The surface this binder covered was a helix lined with acidic side chains, the loop that follows it and the edge of a neighbouring helix, all on a bacterial protein of the tautomerase family. The binder was a small helical protein of 94 residues. Every structure and every effect on binding described here came from a prediction model, and none from a laboratory test.

Target sequence: MPFVTIDLLRGKSPAYLESVSDAVHEALVEGLGMFPDDRFQVIHQLAPGELVFSRTFRGGPRSDDFIVFTITDGLDRGDEAKKAFYLALTRNLAASPGVRPADVFVKMLVTPPINFSFADGEAATDTTAREARERAALASTPTPAT

Starting binder: SEERERLRRIIAALVELVYEKRDRLSPEEFYREFRRHLERFIEIDSDENERRFFQRILGLMEEAYREGDLERFYSILEFIVKALARRHGVSLRR

The two are predicted to dock like this:
Amino acid sequence: MPFVTIDLLRGKSPAYLESVSDAVHEALVEGLGMFPDDRFQVIHQLAPGELVFSRTFRGGPRSDDFIVFTITDGLDRGDEAKKAFYLALTRNLAASPGVRPADVFVKMLVTPPINFSFADGEAATDTTAREARERAALASTPTPAT
Amino acid sequence: SEERERLRRIIAALVELVYEKRDRLSPEEFYREFRRHLERFIEIDSDENERRFFQRILGLMEEAYREGDLERFYSILEFIVKALARRHGVSLRR
Repeated sequence: MPFVTIDLLRGKSPAYLESVSDAVHEALVEGLGMFPDDRFQVIHQLAPGELVFSRTFRGGPRSDDFIVFTITDGLDRGDEAKKAFYLALTRNLAASPGVRPADVFVKMLVTPPINFSFADGEAATDTTAREARERAALASTPTPAT
Repeated sequence: SEERERLRRIIAALVELVYEKRDRLSPEEFYREFRRHLERFIEIDSDENERRFFQRILGLMEEAYREGDLERFYSILEFIVKALARRHGVSLRR
């Protein structure tokens, strides 16, 4: 369910951007219990002057590799899960593509699940309810062999 | 260490299976071989947190296969291979 917006300065290769995308997704799956196939991300590659940040406030020194991760989540995950996620994200990014922890900025935005619609004008709460009924119906009917 | 080398060899086999051998196996053979290697990884791995994590993901993969959701199944497989390769320093490409 989390939707990720990634803001960084222009000039990175496609492989670098893929590594950033994978790093945050893996951290979400492990740290917040997301489904592996629940990946929704936007990557904004910004010109100088379009991403303005302090090089030293509460961290640093920050470099031109600075990245902002804005994560809009349908659930409040609790403090310990979020702390574990922040650490996992920085570890993943340091491993590949090699982003320093000092350059990683994260903000979590929590909103009720009703505020998401994945497709077809269906509210995410209705999607979840429909899927739960379908799963319950399958549990009462033997699954065909493949 | 010997454990790390064993784990890396298993991950290399998973990479090869997904990226080189997939078209040479029936879907059932591919599923069985992938599952077997991943279960072996989980059995050997001394990192309790990593074992629990990939046991959960294995369960999701098995559910997708059982339901015939092949798109989801292959998406989860790709996730597993990429995550293991990153964690253990195994190349996805030769």

The binder met the target with its third and fourth helices, laying hydrophobic side chains over the target's Val29, Phe35 and Pro36 and basic ones against its Glu18, Asp22, Glu26, Glu30 and Asp37. Each step mutated the current lead, meaning the best binder so far, which at first was the starting design.

The opening step, Arg56→Trp with Arg87→Glu, likely made the binder far looser than the current lead. The model could no longer place it with any certainty. Arg56, on the third helix, had hydrogen-bonded to the backbone of target Val29 and rested against Gly33, while Arg87, on the fourth, had formed salt bridges with target Glu26 and Glu30. A glutamate facing those acids would be expected to repel them, though either mutation could have done the damage.

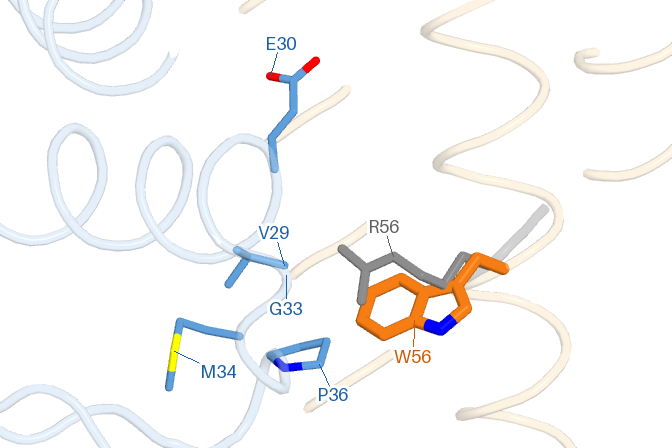
Arg56→Trp overlaid on the earlier pose near target Val29, Glu30 and Gly33, with the old side chain gray, the new one orange and target residues blue. These views use one predicted model apiece and draw its polar contacts as dashes; a bond that most other predictions lack is treated as absent in the text.

For Lys82→Ala, predicted affinity fell far below the current lead's. This fourth-helix lysine had reached the target's Glu18 and Asp22 with its positive charge. Alanine has neither the length nor the charge to do that, which probably explains why no reliable binding pose remained.

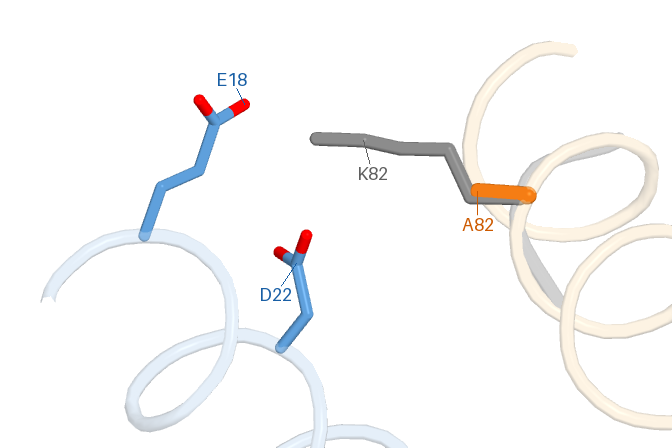
Lys82→Ala overlaid on the earlier pose beside target Glu18 and Asp22.

With Ile57→Thr, the binder was predicted to grip about the same, and the lead was kept. Isoleucine had sat against target Pro36 from the third helix, whereas the smaller, more polar threonine only grazed it. Next door, binder Arg56 moved its backbone hydrogen bonding from target Val29 to Gly33 and Met34, which may have compensated.

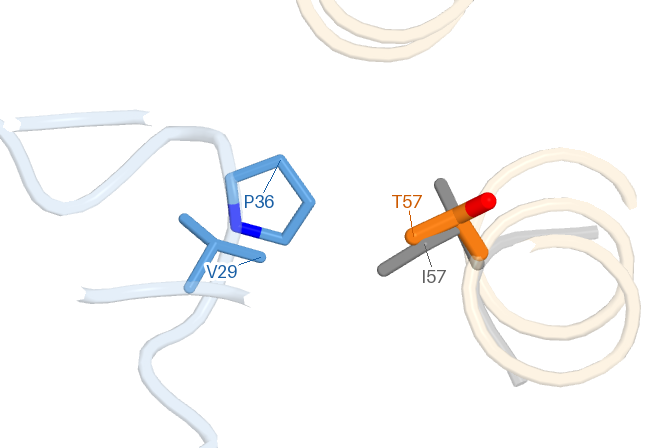
Ile57→Thr with target Val29 and Pro36.

Ala83→Glu together with Arg86→Gln likely produced a much looser binder. Ala83 had lain against target Glu26. One turn along the fourth helix, Arg86 had made a salt bridge to that same glutamate, touched target Ala23 and Asn92, and hydrogen-bonded to the backbone of Ser19, Asn92 and Ser96. Adding an acid beside Glu26 while removing its positive partner was a plausible reason the pose became uncertain, but the two effects could not be separated.

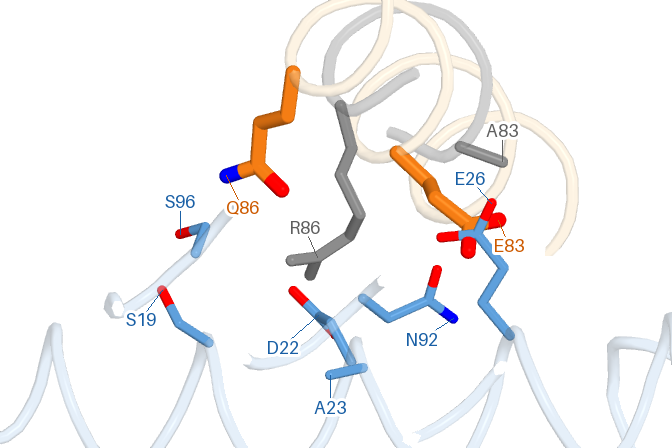
Ala83→Glu and Arg86→Gln overlaid on the earlier pose around target Ser19, Glu26, Asn92 and Ser96.

After Ala83→Ser, modelled affinity held roughly level, so the lead stayed in place. The small hydroxyl side chain hydrogen-bonded to target Glu26, where alanine had simply made contact. Elsewhere, binder Glu67 settled against target Leu138 and binder Arg86 lost its bond to target Ser19. The gains and the loss apparently balanced.

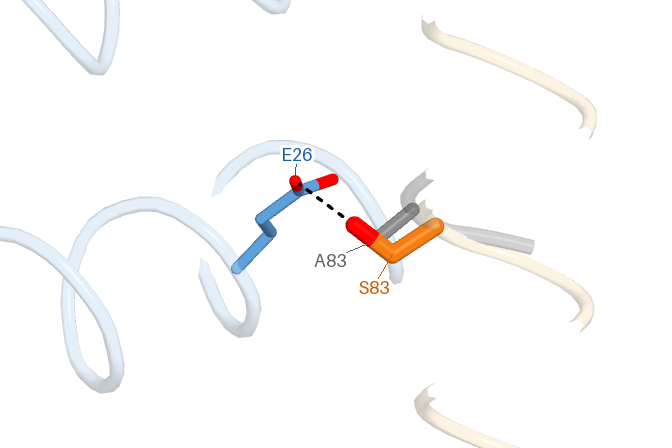
Ala83→Ser next to target Glu26.

Carrying Phe53→Arg and Ile76→Tyr, the binder was expected to grip far worse. No dependable pose emerged. Phe53, on the third helix, had covered target Val29 and Glu30, and Ile76, on the fourth, had pressed on target Pro36. Arginine may have been a poor cover for the valine, or tyrosine too bulky beside the proline.

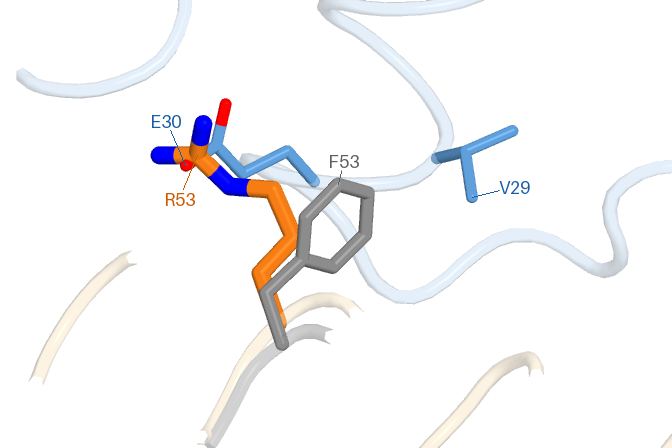
Phe53→Arg overlaid on the earlier pose by target Val29 and Glu30.

Arg86→Tyr on its own likely loosened binding greatly. The model again failed to settle on a pose. Tyrosine is large and can donate a hydrogen bond, but it lacks the charge that paired with target Glu26 and the branched tip that reached the backbone at Ser19, Asn92 and Ser96. As with the earlier glutamine, the inference was that a neutral polar group could not stand in for arginine here.

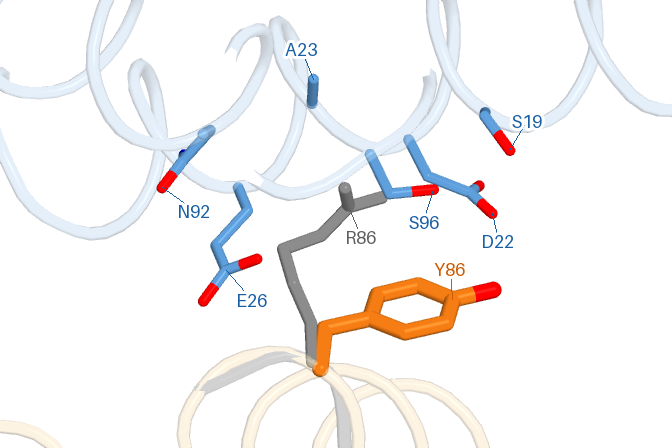
Arg86→Tyr overlaid on the earlier pose among target Ser19, Glu26, Asn92 and Ser96.

Under Ile57→Gln and Leu60→Phe, predicted affinity was essentially retained, and the lead did not change. Glutamine only brushed target Val29 and Pro36, while phenylalanine, a turn further along the third helix, took over leucine's hydrophobic contact with target Phe35 and Pro36. Binder Arg56 lost its hydrogen bond to Val29, but binder Ile76 and Lys82 gained packing against target Asp37 and Asp22, respectively. This edge of the interface seemed adaptable.

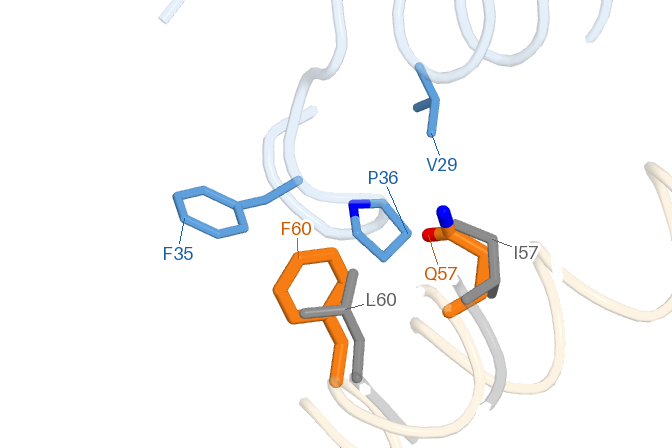
Ile57→Gln and Leu60→Phe with target Val29, Phe35 and Pro36.

With Arg72→Asn, the modelled grip became much worse. Arg72, early in the fourth helix, had lain along the target's Asp37 and formed a salt bridge with it. Asparagine is short and uncharged, so it probably could do neither job, and the binder's placement was left in doubt.

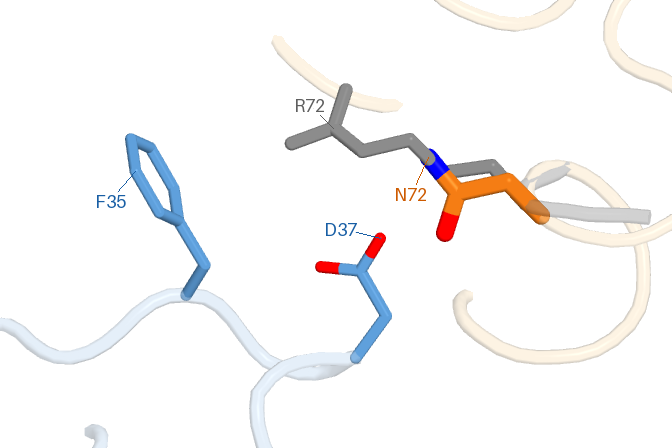
Arg72→Asn overlaid on the earlier pose near target Phe35 and Asp37.

Glu16→Ala plus Phe73→Leu likely made a tighter binder, which became the current lead. Neither position, on the first and fourth helices respectively, touched the target steadily before or after. A salt bridge did appear between binder Glu63 and target Arg135. The mutations may have adjusted how the helices sat together, but the contacts did not show how, or which one mattered.

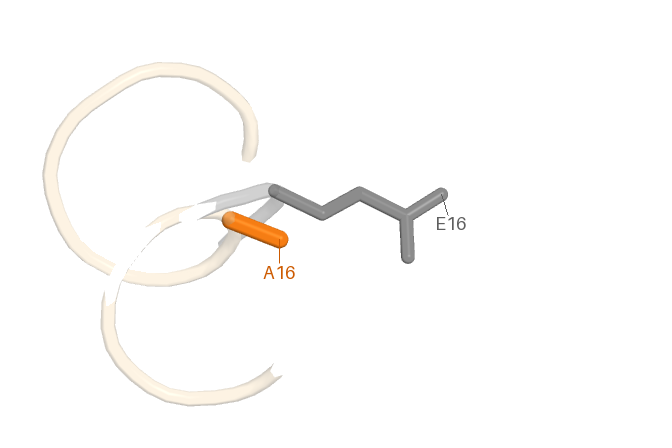
Glu16→Ala, with no target residue near enough to draw.

For Glu39→Arg with Ile76→Leu, computed affinity matched that of the current lead, and neither mutation was carried forward. Position 39, on the second helix, had no lasting target contact with either charge. Leucine sat against target Pro36 just as isoleucine had, suggesting that either of these similarly sized hydrophobic side chains would serve.

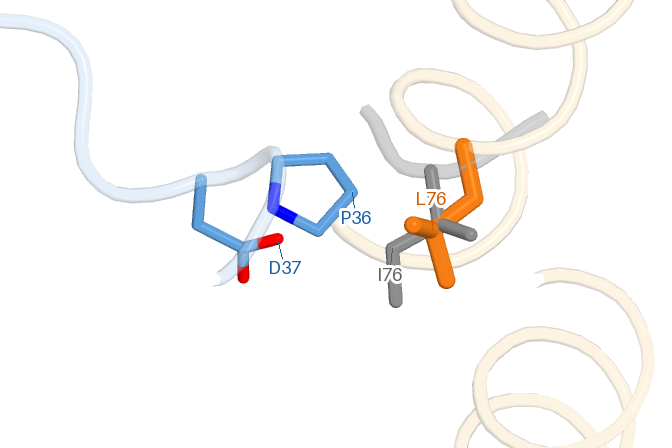
Ile76→Leu beside target Pro36 and Asp37.

With Phe79→Leu and Lys82→Glu, the binder was predicted to hold the target far more weakly. It had no trustworthy pose. Phe79 had spread its ring from the middle of the fourth helix across target His25, Glu26, Val29 and Pro36, an area leucine might struggle to cover. Glutamate at 82 also put a negative charge opposite target Glu18 and Asp22. Since losing that lysine alone had already been so costly, the leucine's share was unknown.

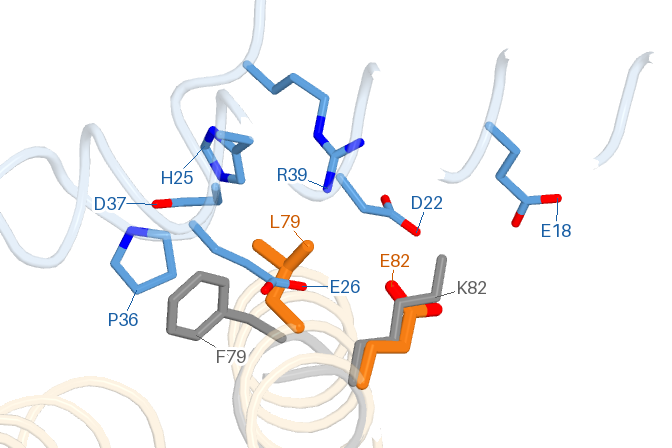
Phe79→Leu and Lys82→Glu overlaid on the earlier pose near target Glu18, Asp22, His25, Glu26 and Pro36.

Leu77→Asp likely tightened binding, and this variant took over as the current lead. Although position 77 lay on the fourth helix, neither leucine nor aspartate made steady contact with the target. Trading a hydrophobic side chain for a charged one could have altered the binder's own packing, but the contacts left the gain unexplained.

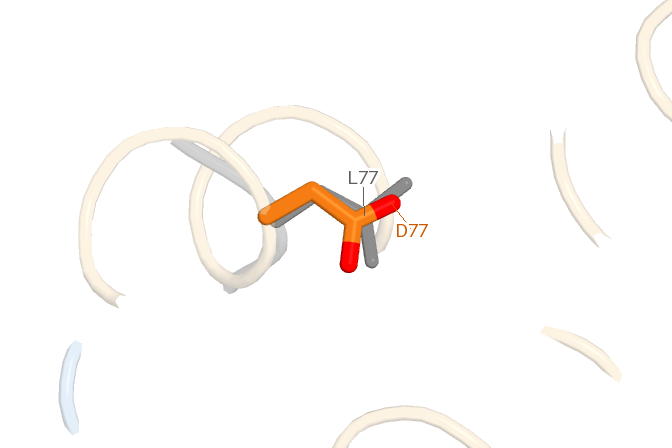
Leu77→Asp, with no target residue within drawing range.

After Phe54→Tyr and Ser75→Ile, predicted affinity dropped sharply. Position 54, on the third helix, stayed clear of the target. On the fourth, isoleucine made solid contact with target Asp37, which serine had only skimmed. However, binder Arg72 lost its salt bridge to that aspartate, and binder Arg56 came away from target Gly33. Those losses may have contributed, though they could not be pinned on either mutation.

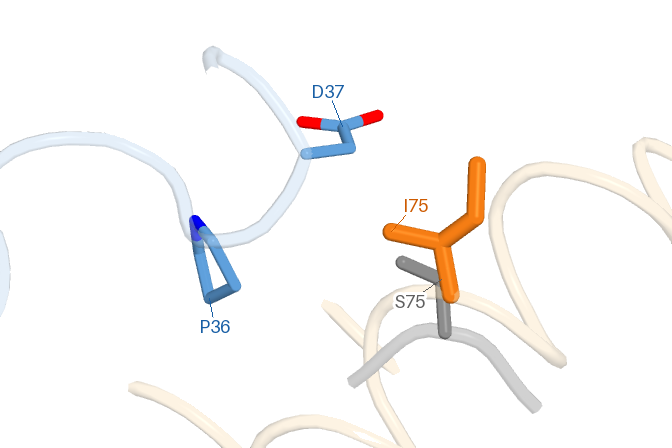
Ser75→Ile with target Pro36 and Asp37.

With Ile44→Ser and Phe54→Tyr, the binder was modelled to grip worse than the current lead. Position 44, on the second helix, had no regular target contact in either form, and the tyrosine just grazed target Glu30. The contacts offered little explanation. Both mutations made a hydrophobic side chain more polar, which might have unsettled the binder's fold.

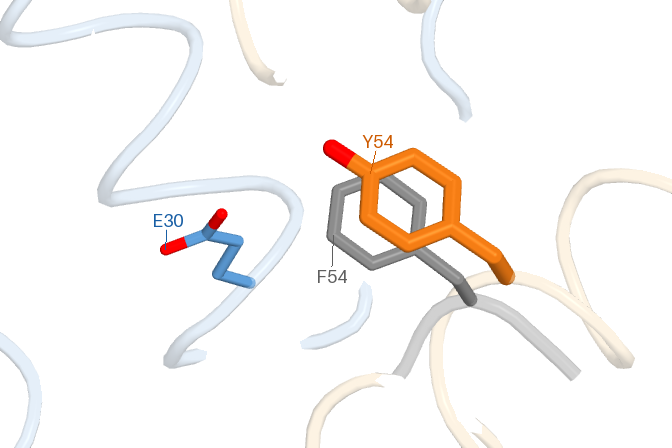
Phe54→Tyr near target Glu30.

Arg52→Ala combined with Ser75→Ile likely gave a tighter binder, and both mutations passed into the current lead. Position 52, on the third helix, made no steady target contact either way. Isoleucine again fitted against target Asp37, offering more surface than serine, and binder Arg56 again left target Gly33. Neither mutation could take sole credit, but Ile75 was evidently compatible with a better design, which cast suspicion on its earlier partner, Tyr54.

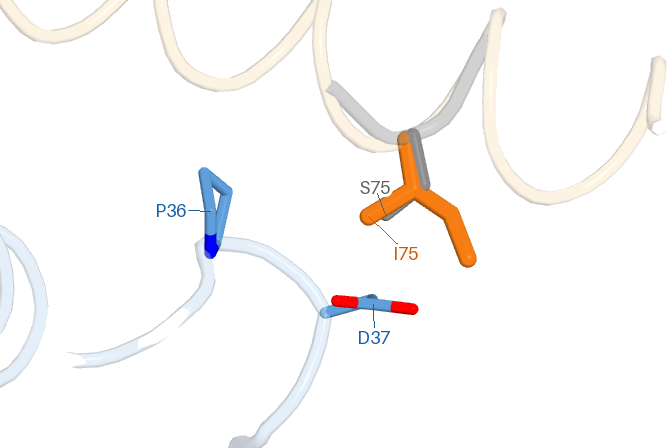
Ser75→Ile alongside target Pro36 and Asp37.

For Phe30→Leu with Phe54→Tyr, expected affinity was far below the current lead's. The model found no convincing pose, even though neither phenylalanine, on the second and third helices, had been in steady contact with the target. A disturbance within the binder was one possible cause. Every variant containing Tyr54 had now fared worse, although it was never tried alone.

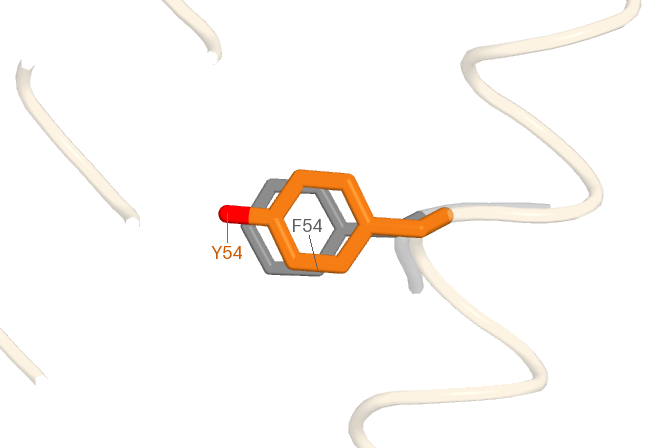
Phe54→Tyr overlaid on the earlier pose, with no target residue close enough to show.

With Arg56→Tyr, the predicted grip was much weaker. The arginine had still been hydrogen-bonding to the backbone of target Val29, and without it the pose was unresolved. That particular bond had been dispensable in earlier variants that kept the arginine, so its flexibility or its charge near an acidic surface may have mattered more. A rigid, neutral ring supplies neither, which would also fit the result with tryptophan.

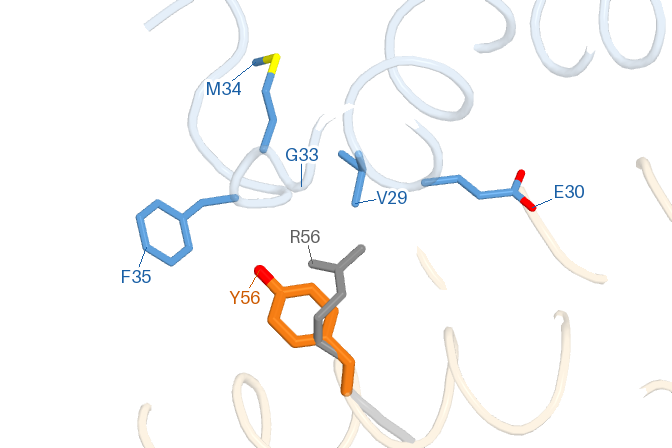
Arg56→Tyr overlaid on the earlier pose by target Val29, Glu30, Gly33 and Met34.

The best design overall carried Glu16→Ala, Arg52→Ala, Phe73→Leu, Ser75→Ile and Leu77→Asp. It was predicted to bind far better than the starting design, with a confidently modelled interface, yet among the mutated residues only Ile75 touched the target steadily.

Final binder: SEERERLRRIIAALVALVYEKRDRLSPEEFYREFRRHLERFIEIDSDENERAFFQRILGLMEEAYREGDLERLYIIDEFIVKALARRHGVSLRR

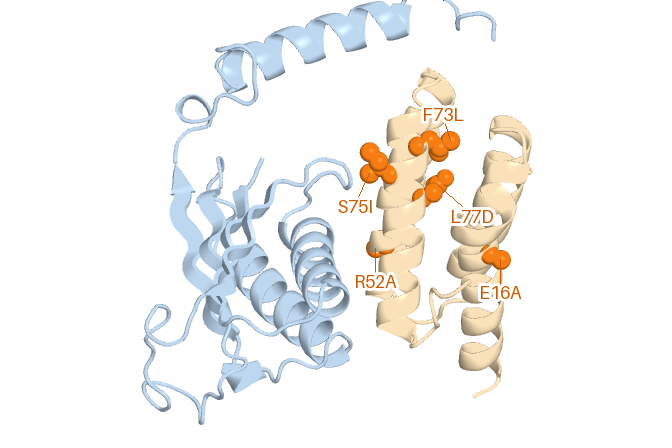
The final complex, with the target pale blue, the binder pale orange and the side chains that differ from the start as orange spheres.

For this target, the predictions favored long, positively charged binder side chains along the acidic surface: Lys82 facing Glu18 and Asp22, Arg86 pairing with Glu26 and bonding to the nearby backbone, Arg56 at the backbone of Val29, and Arg72 against Asp37. Replacing any one of them alone was very costly, although Arg72 kept only its packing on Asp37 in the final model. Binder Arg87 paired with target Glu30, but was never changed in isolation.

Between those charges, the favored designs kept hydrophobic cover over the target's Val29, Phe35 and Pro36, with phenylalanine at binder positions 53 and 79, leucine or phenylalanine at 60, and isoleucine or leucine at 76. Position 57 accepted polar side chains, and position 83 suited a small one, alanine or serine. At the rim of the final model, binder Ile75 lay against target Asp37, and binder Glu63 and Glu67 formed salt bridges with target Arg135.

The predictions argued against swapping the key basic residues for short or aromatic ones and, less conclusively, against acids facing the target's acidic helix or tyrosine at binder position 54. They also favored exploring positions outside the interface, where several of the retained mutations lay.